How can a small protein grip a surface that mixes oily side chains, charges and exposed backbone, paying for the water it displaces from each? That is the problem posed to a 69-residue minibinder by this site on GrpE from Eubacteriales. All structures and outcomes here are computed rather than measured, and real binding may differ.

The target reads: MNLIGKWKVKELPVYPEPGKMIFVAVEDFPKYITDEDLLNDYMQQASFIYEFCEDGTVETMMPIPEEMMEKAKEQGAKIKGNYGVIDTTVWKEEDGKIFYDTKINGTVMDEPVSSFAEIKEAEDGTIRFNAGFTVLERV

The starting binder reads: MRSVEFELDEDGRITDITIRPDSPPELEEVLGALSQFALRSAARNFLGEPSTAEELEAFIDEIFERFDQ

Co-folded model of the target and the binder:
Amino acid sequence: MNLIGKWKVKELPVYPEPGKMIFVAVEDFPKYITDEDLLNDYMQQASFIYEFCEDGTVETMMPIPEEMMEKAKEQGAKIKGNYGVIDTTVWKEEDGKIFYDTKINGTVMDEPVSSFAEIKEAEDGTIRFNAGFTVLERV
Amino acid sequence: MRSVEFELDEDGRITDITIRPDSPPELEEVLGALSQFALRSAARNFLGEPSTAEELEAFIDEIFERFDQ
Repeated sequence: MNLIGKWKVKELPVYPEPGKMIFVAVEDFPKYITDEDLLNDYMQQASFIYEFCEDGTVETMMPIPEEMMEKAKEQGAKIKGNYGVIDTTVWKEEDGKIFYDTKINGTVMDEPVSSFAEIKEAEDGTIRFNAGFTVLERV
Repeated sequence: MRSVEFELDEDGRITDITIRPDSPPELEEVLGALSQFALRSAARNFLGEPSTAEELEAFIDEIFERFDQ
């Protein structure tokens, strides 16, 4: 699996009723999400670009509204074209599997758990990111 | 026993997340929801609209409500 490069959001999970989760393609969000604030939040998440770099970093980038560009630069944000990097983490390969650092610390039954989560690739070339809760496809 | 804790800096940005789910299936769902929430919060911080403490508490309640089904 070659992760290097840019990935965009293909699907996100929607919860139509308690205990049920379905993955919905970005173009279908308005069909499943009727609350306007929730829809805007999903559209923002769908605008993210994830870049896997050869140096072992993963950058999450969002489009910068034109009116916000100067403020972003004043805040010292890392800018790449019309995108701002909102998060940076690391990825690694171990034993033929790919992992990334969620930066979330935890324990289960008083045992520490790794903050690294596996990135799995499907046969169609999409990958499961954010512990499987974000479906990405190549840009 | 189960818990989700957020650490915030002076600008309201999340700097650390600690979770203590009760079981491995709980861990996976919490981790996924929290990973998405953390990126959403990072985007809001980038735009100068940081998440409020009330929004963080509401999200924690929602996560644990899913497990009490």

Each candidate makes replacements in the template, the best binder so far.

Does Leu31Ala/Phe46Gly weaken or strengthen the binder's grip? It greatly weakens the predicted grip. In the template's first helix, Leu31 rests against target Thr102, Ile104 and Ala131, while Phe46 nestles among target Met62, Ile64 and Ile86. Both replacements strip away nonpolar surface, which may be why the candidate cannot be confidently placed.

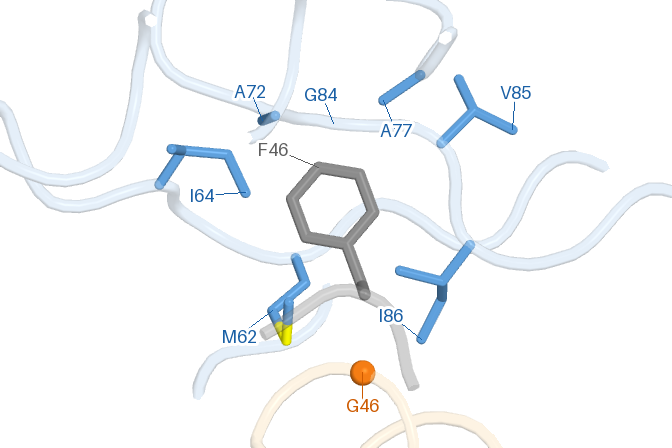
Phe46Gly is shown near target Met62, Ile64 and Ile86, with the old side chain gray, the new residue orange and target residues blue. These views use one predicted model apiece and draw its polar contacts as dashes; the discussion ignores those that don't recur across predictions.

What does Leu27Arg/Leu34Arg do to the interaction? It is predicted to loosen it. Binder Leu27 lies against target Val108 and Val113, and Leu34 grazes target Ile104. Charges probably suit these oily neighbours poorly, though no reliable structure shows where the arginines go.

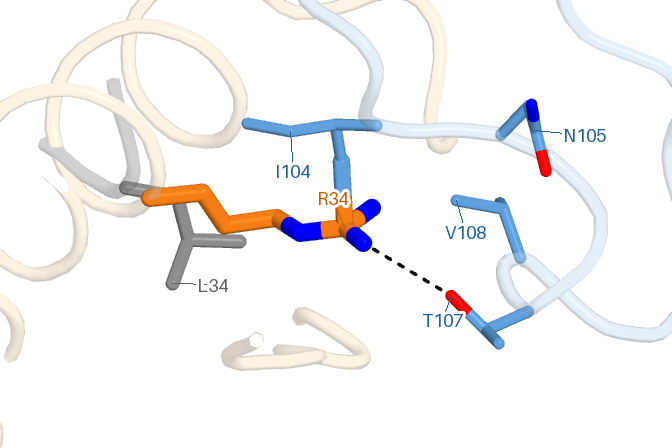
Leu34Arg is shown near target Ile104 and Val108.

Would Ser35Ile/Ala42Phe be preferred over the template? No, the template is expected to bind better. Its small Ser35 and Ala42 touch target Asn130 and Ile86, respectively. Either replacement might fit awkwardly, but the candidate's placement is too uncertain to tell.

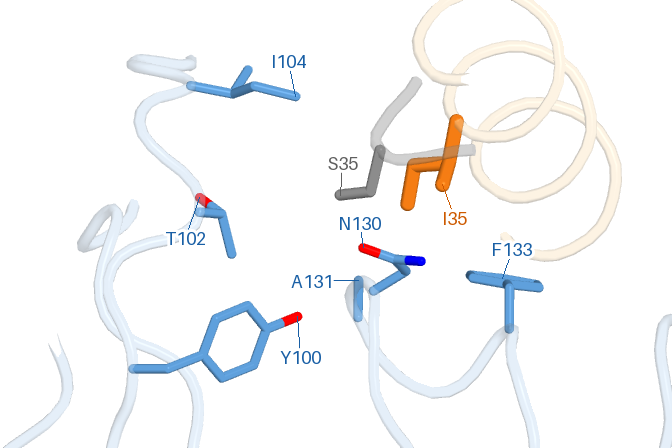
Ser35Ile is shown near target Ile104, Asn130 and Phe133.

Is the grip weaker or stronger with Gln36Asp? Far weaker, by prediction. Binder Gln36 hydrogen-bonds to target Thr134 and the backbone of Phe133. Aspartate is shorter, negative and unable to donate a side-chain hydrogen bond, any of which could explain why no convincing complex emerges.

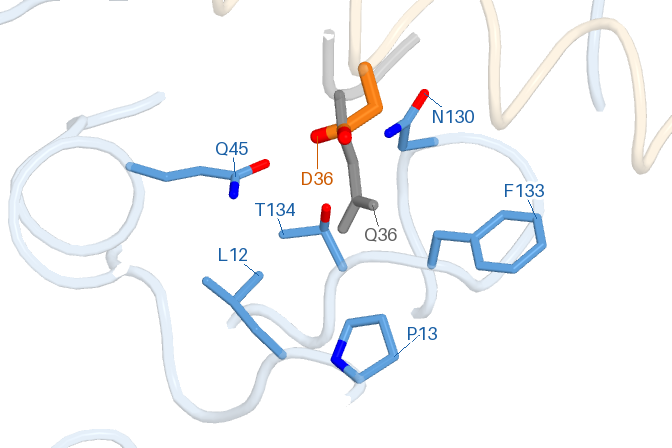
Gln36Asp is shown near target Asn130, Phe133 and Thr134.

How does Ile19Tyr/Ala43Leu affect the interaction? The modelled interaction loosens sharply. Ile19, on the binder's second strand, touches target Ile104 and pairs its backbone with target Asn105 and Thr107, while binder Ala43 meets target Phe48. Added bulk might disturb either spot, and the new arrangement is unresolved.

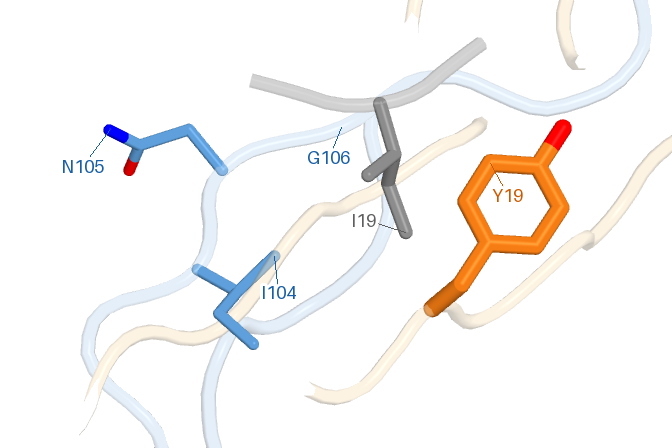
Ile19Tyr is overlaid on the template's pose beside target Ile104 and Asn105.

Would Phe46Asp engage the target better than the template does? No, its predicted binding is far worse. A carboxylate replaces the ring in the pocket around target Met62, Ile64 and Ile86, and the binder finds no dependable position. Burying a charge among these nonpolar groups is probably too costly.

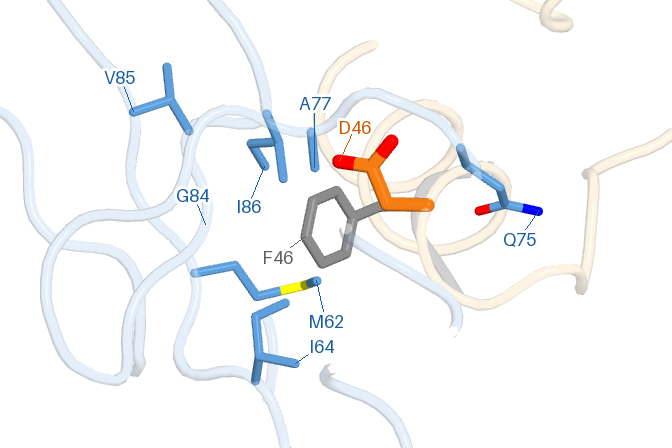
Phe46Asp is shown near target Met62, Ile64 and Ile86.

Does Glu28Gln/Leu31Asp/Leu39Val weaken or strengthen the grip? It weakens the computed grip severely. Binder Glu28 only brushes target Phe133, but Leu31 covers target Ile104, and Leu39 reaches target Tyr50, Thr60 and Asp87. A charge at binder position 31 is a plausible culprit, though combined replacements and an uncertain structure leave that open.

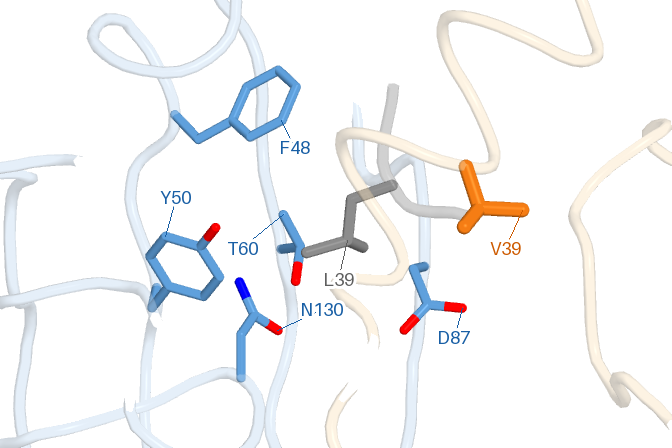
Leu39Val is overlaid on the template's pose beside target Tyr50, Thr60 and Asp87.

What happens to the interaction with Ile17Val/Arg66Met/Gln69Glu? It is expected to loosen. Binder Ile17 touches target Ile104, Arg66 hydrogen-bonds to target Tyr15, and the terminal Gln69 meets target Pro18. Valine offers less surface and methionine lacks arginine's hydrogen-bond donors, but no trustworthy complex shows what matters.

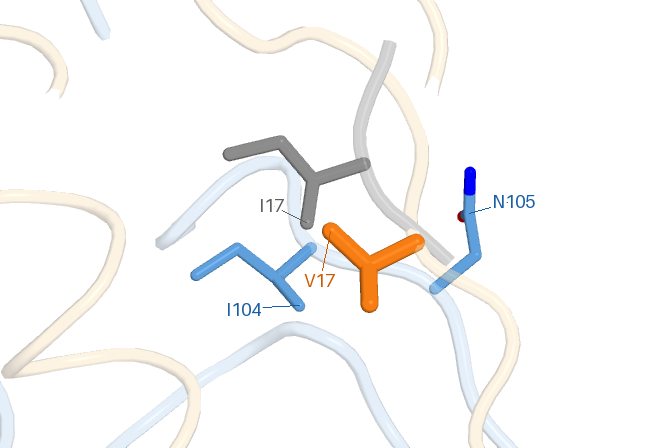
Ile17Val is overlaid on the template's pose beside target Ile104 and Asn105.

Would Ser35Phe/Leu39Arg be preferred over the template? Yes, it is predicted to bind better, and it becomes the template. Where serine touches only target Asn130, Phe35 also spreads over Thr102, Ile104, Ala131 and Phe133. Binder Arg39 turns leucine's simple contacts into a hydrogen bond with target Thr60 and a salt bridge with Asp87. The binder also shifts, pairing its Thr15 and Ile17 backbones with target Asn105 and Thr107. Neither replacement can be credited alone.

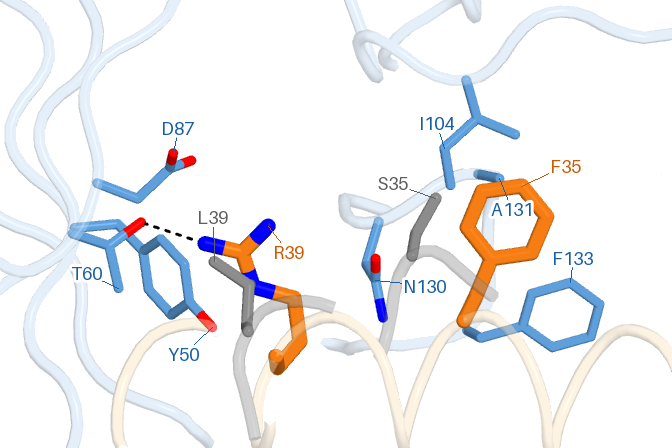
Ser35Phe/Leu39Arg is shown near target Thr60, Asp87, Ile104 and Phe133.

Is the grip weaker or stronger with Gln36Arg? Far stronger, by prediction, so this candidate becomes the template. In the shifted complex, binder Gln36 hydrogen-bonds to target Tyr15 and Tyr42. Arginine instead lies along target Tyr42 and Gln45 and forms a salt bridge with Asp41, so its reach and charge appear well matched. Elsewhere, binder Arg20 gains a salt bridge with target Asp110.

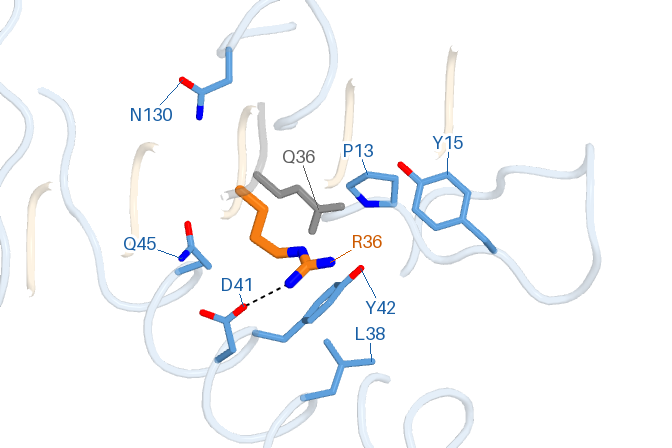
Gln36Arg is shown near target Asp41, Tyr42 and Gln45.

What does Arg20Lys/Arg39Leu do to the interaction? It greatly loosens the predicted interaction. The arginines' salt bridges with target Asp110 and Asp87 both vanish: Lys20 finds no lasting partner, and Leu39 merely skims target Phe48 and its neighbours. The lost charge pairs probably matter, in unknown shares.

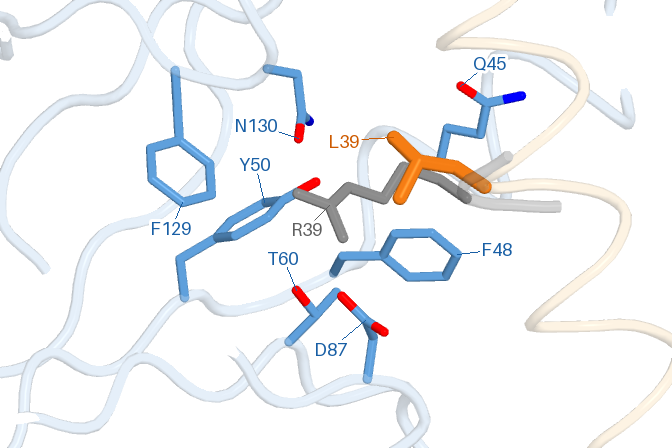
Arg39Leu is shown near target Phe48, Asp87 and Asn130.

Would Thr18Asp/Asp22Leu/Phe46Met engage the target better than the template does? Yes, modelled binding improves, and all three replacements carry forward. Flexible, nonpolar Met46 keeps most of the ring's partners, including target Met62, Ile64 and Ile86. Binder positions 18 and 22 ease away from target Thr107 and Met109, while Phe35 regains contact with target Asn130. These changes do not clearly explain the gain.

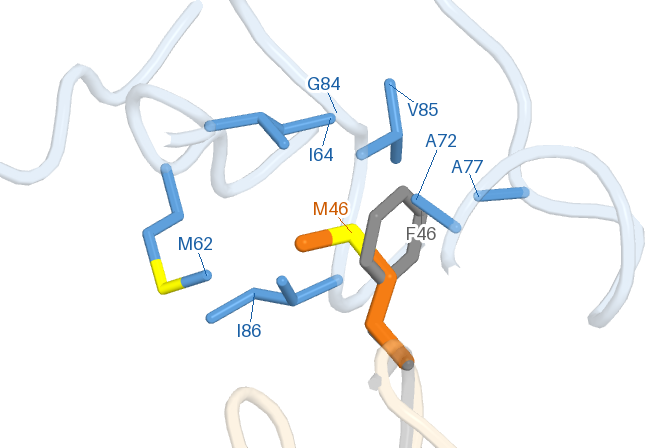
Phe46Met is shown near target Met62, Ile64 and Ile86.

Does Ile17His/Leu47Ser/Gly48Ile weaken or strengthen the grip? The expected grip is much weaker. Binder Ile17 and Leu47 lean on target Ile104 and Met68, and more polar replacements may spoil those contacts. Isoleucine could also strain the binder's loop at position 48, though the candidate cannot be reliably positioned.

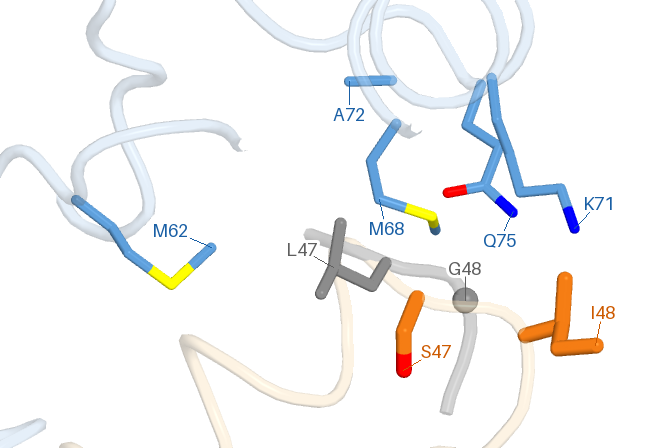
Leu47Ser/Gly48Ile is shown near target Met68 and Gln75.

How does Ile19Met/Glu29Ser/Ala43Leu affect the interaction? The computed interaction loosens sharply. Binder Met19 preserves the strand pairing, but Ser29 loses glutamate's hydrogen bond to the backbone of target Gly19. Binder Leu43 adds contact with target Gln44, while nearby Met46 and Leu47 lose target Gly84 and Met68, perhaps because the extra bulk nudges the helix.

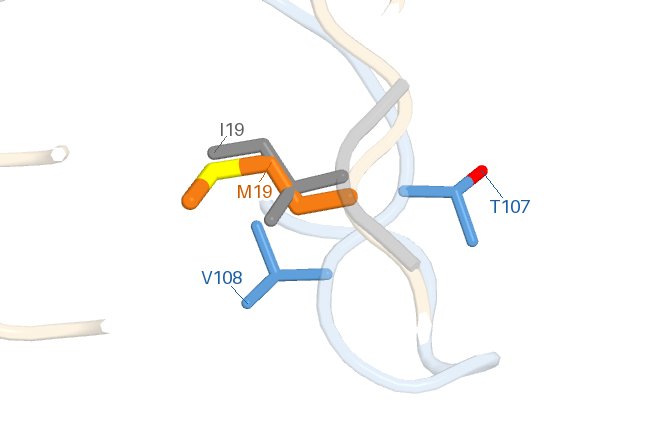
Ile19Met is shown near target Thr107 and Val108.

Would Ala42Val/Ala43Gly be preferred over the template? No, predicted binding is about equal, and the template stays. Binder Val42 keeps target Ile86 and adds Asp87, while Gly43 largely gives up target Met62. Binder Arg39 gains hydrogen bonds as Arg36 loses its salt bridge, so the changes may cancel.

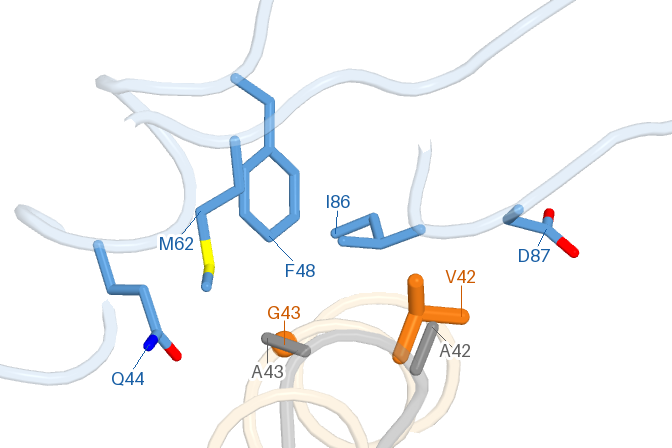
Ala42Val/Ala43Gly is shown near target Met62, Ile86 and Asp87.

Is the grip weaker or stronger with Phe35Ser/Phe67Glu? Far weaker, by prediction. Binder Phe35 spans target Ile104 and Phe133, and Phe67, in the second helix, covers target Pro18 and Gly19. Exchanging both rings for polar groups presumably sacrifices that packing, and no credible complex remains.

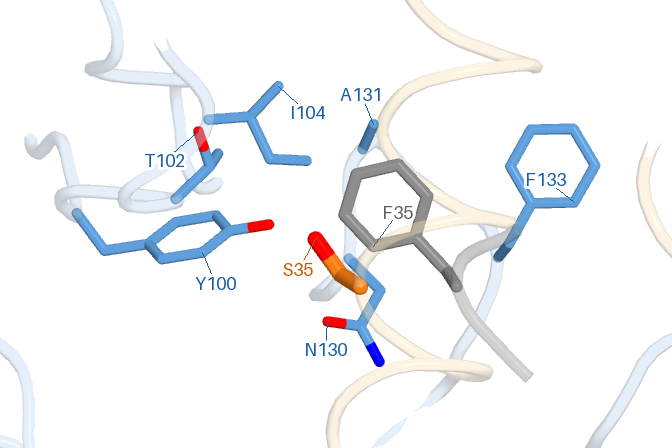
Phe35Ser is shown near target Ile104, Asn130 and Phe133.

What happens to the interaction with Arg36Asn? It is expected to loosen greatly. Asparagine hydrogen-bonds to target Asn130 but abandons Asp41, Tyr42 and Gln45. Binder Arg40 takes over the salt bridge with target Asp41, apparently without making up for a long, positive side chain at position 36.

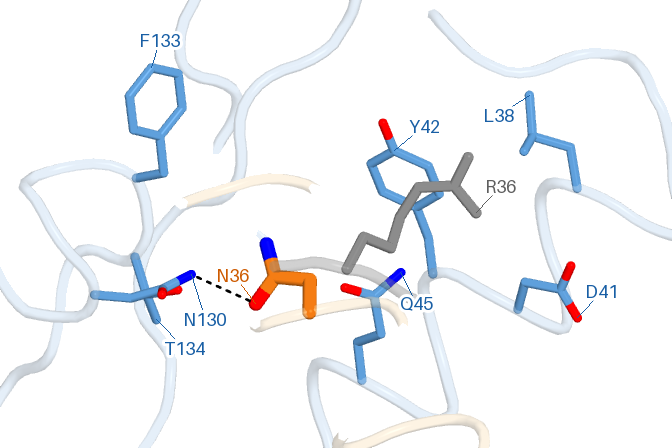
Arg36Asn is shown near target Asp41, Tyr42 and Asn130.

The best design overall carries Thr18Asp/Asp22Leu/Ser35Phe/Gln36Arg/Leu39Arg/Phe46Met. It is predicted to bind far better than the starting binder, with a confidently modelled interface.

Its sequence is: MRSVEFELDEDGRITDIDIRPLSPPELEEVLGALFRFARRSAARNMLGEPSTAEELEAFIDEIFERFDQ

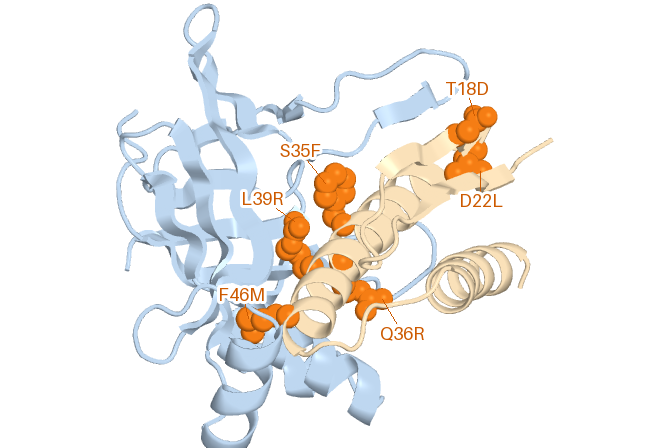
The final complex shows the target in pale blue and the binder in pale orange, with side chains that differ from the start as orange spheres.

What, then, does this target want? The predictions favor a binder helix with arginine at position 36, facing target Asp41, the clearest gain from a single replacement. They also favor phenylalanine at 35 together with arginine at 39, serving the target's Ile104 and Phe133 patch and its Asp87. Position 46 calls for a sizeable nonpolar side chain, such as methionine or phenylalanine. Alongside, binder positions 15, 17 and 19 pair backbones with target Asn105, Thr107 and Met109, and binder Arg66 and Phe67 meet the target's Pro18 loop.

The predictions argue against aspartate at 46 and short polar residues at 36. Less directly, since those replacements come in combinations, they discourage polar groups at 17, 27, 31, 47 and 67, and large side chains at 42 and 43.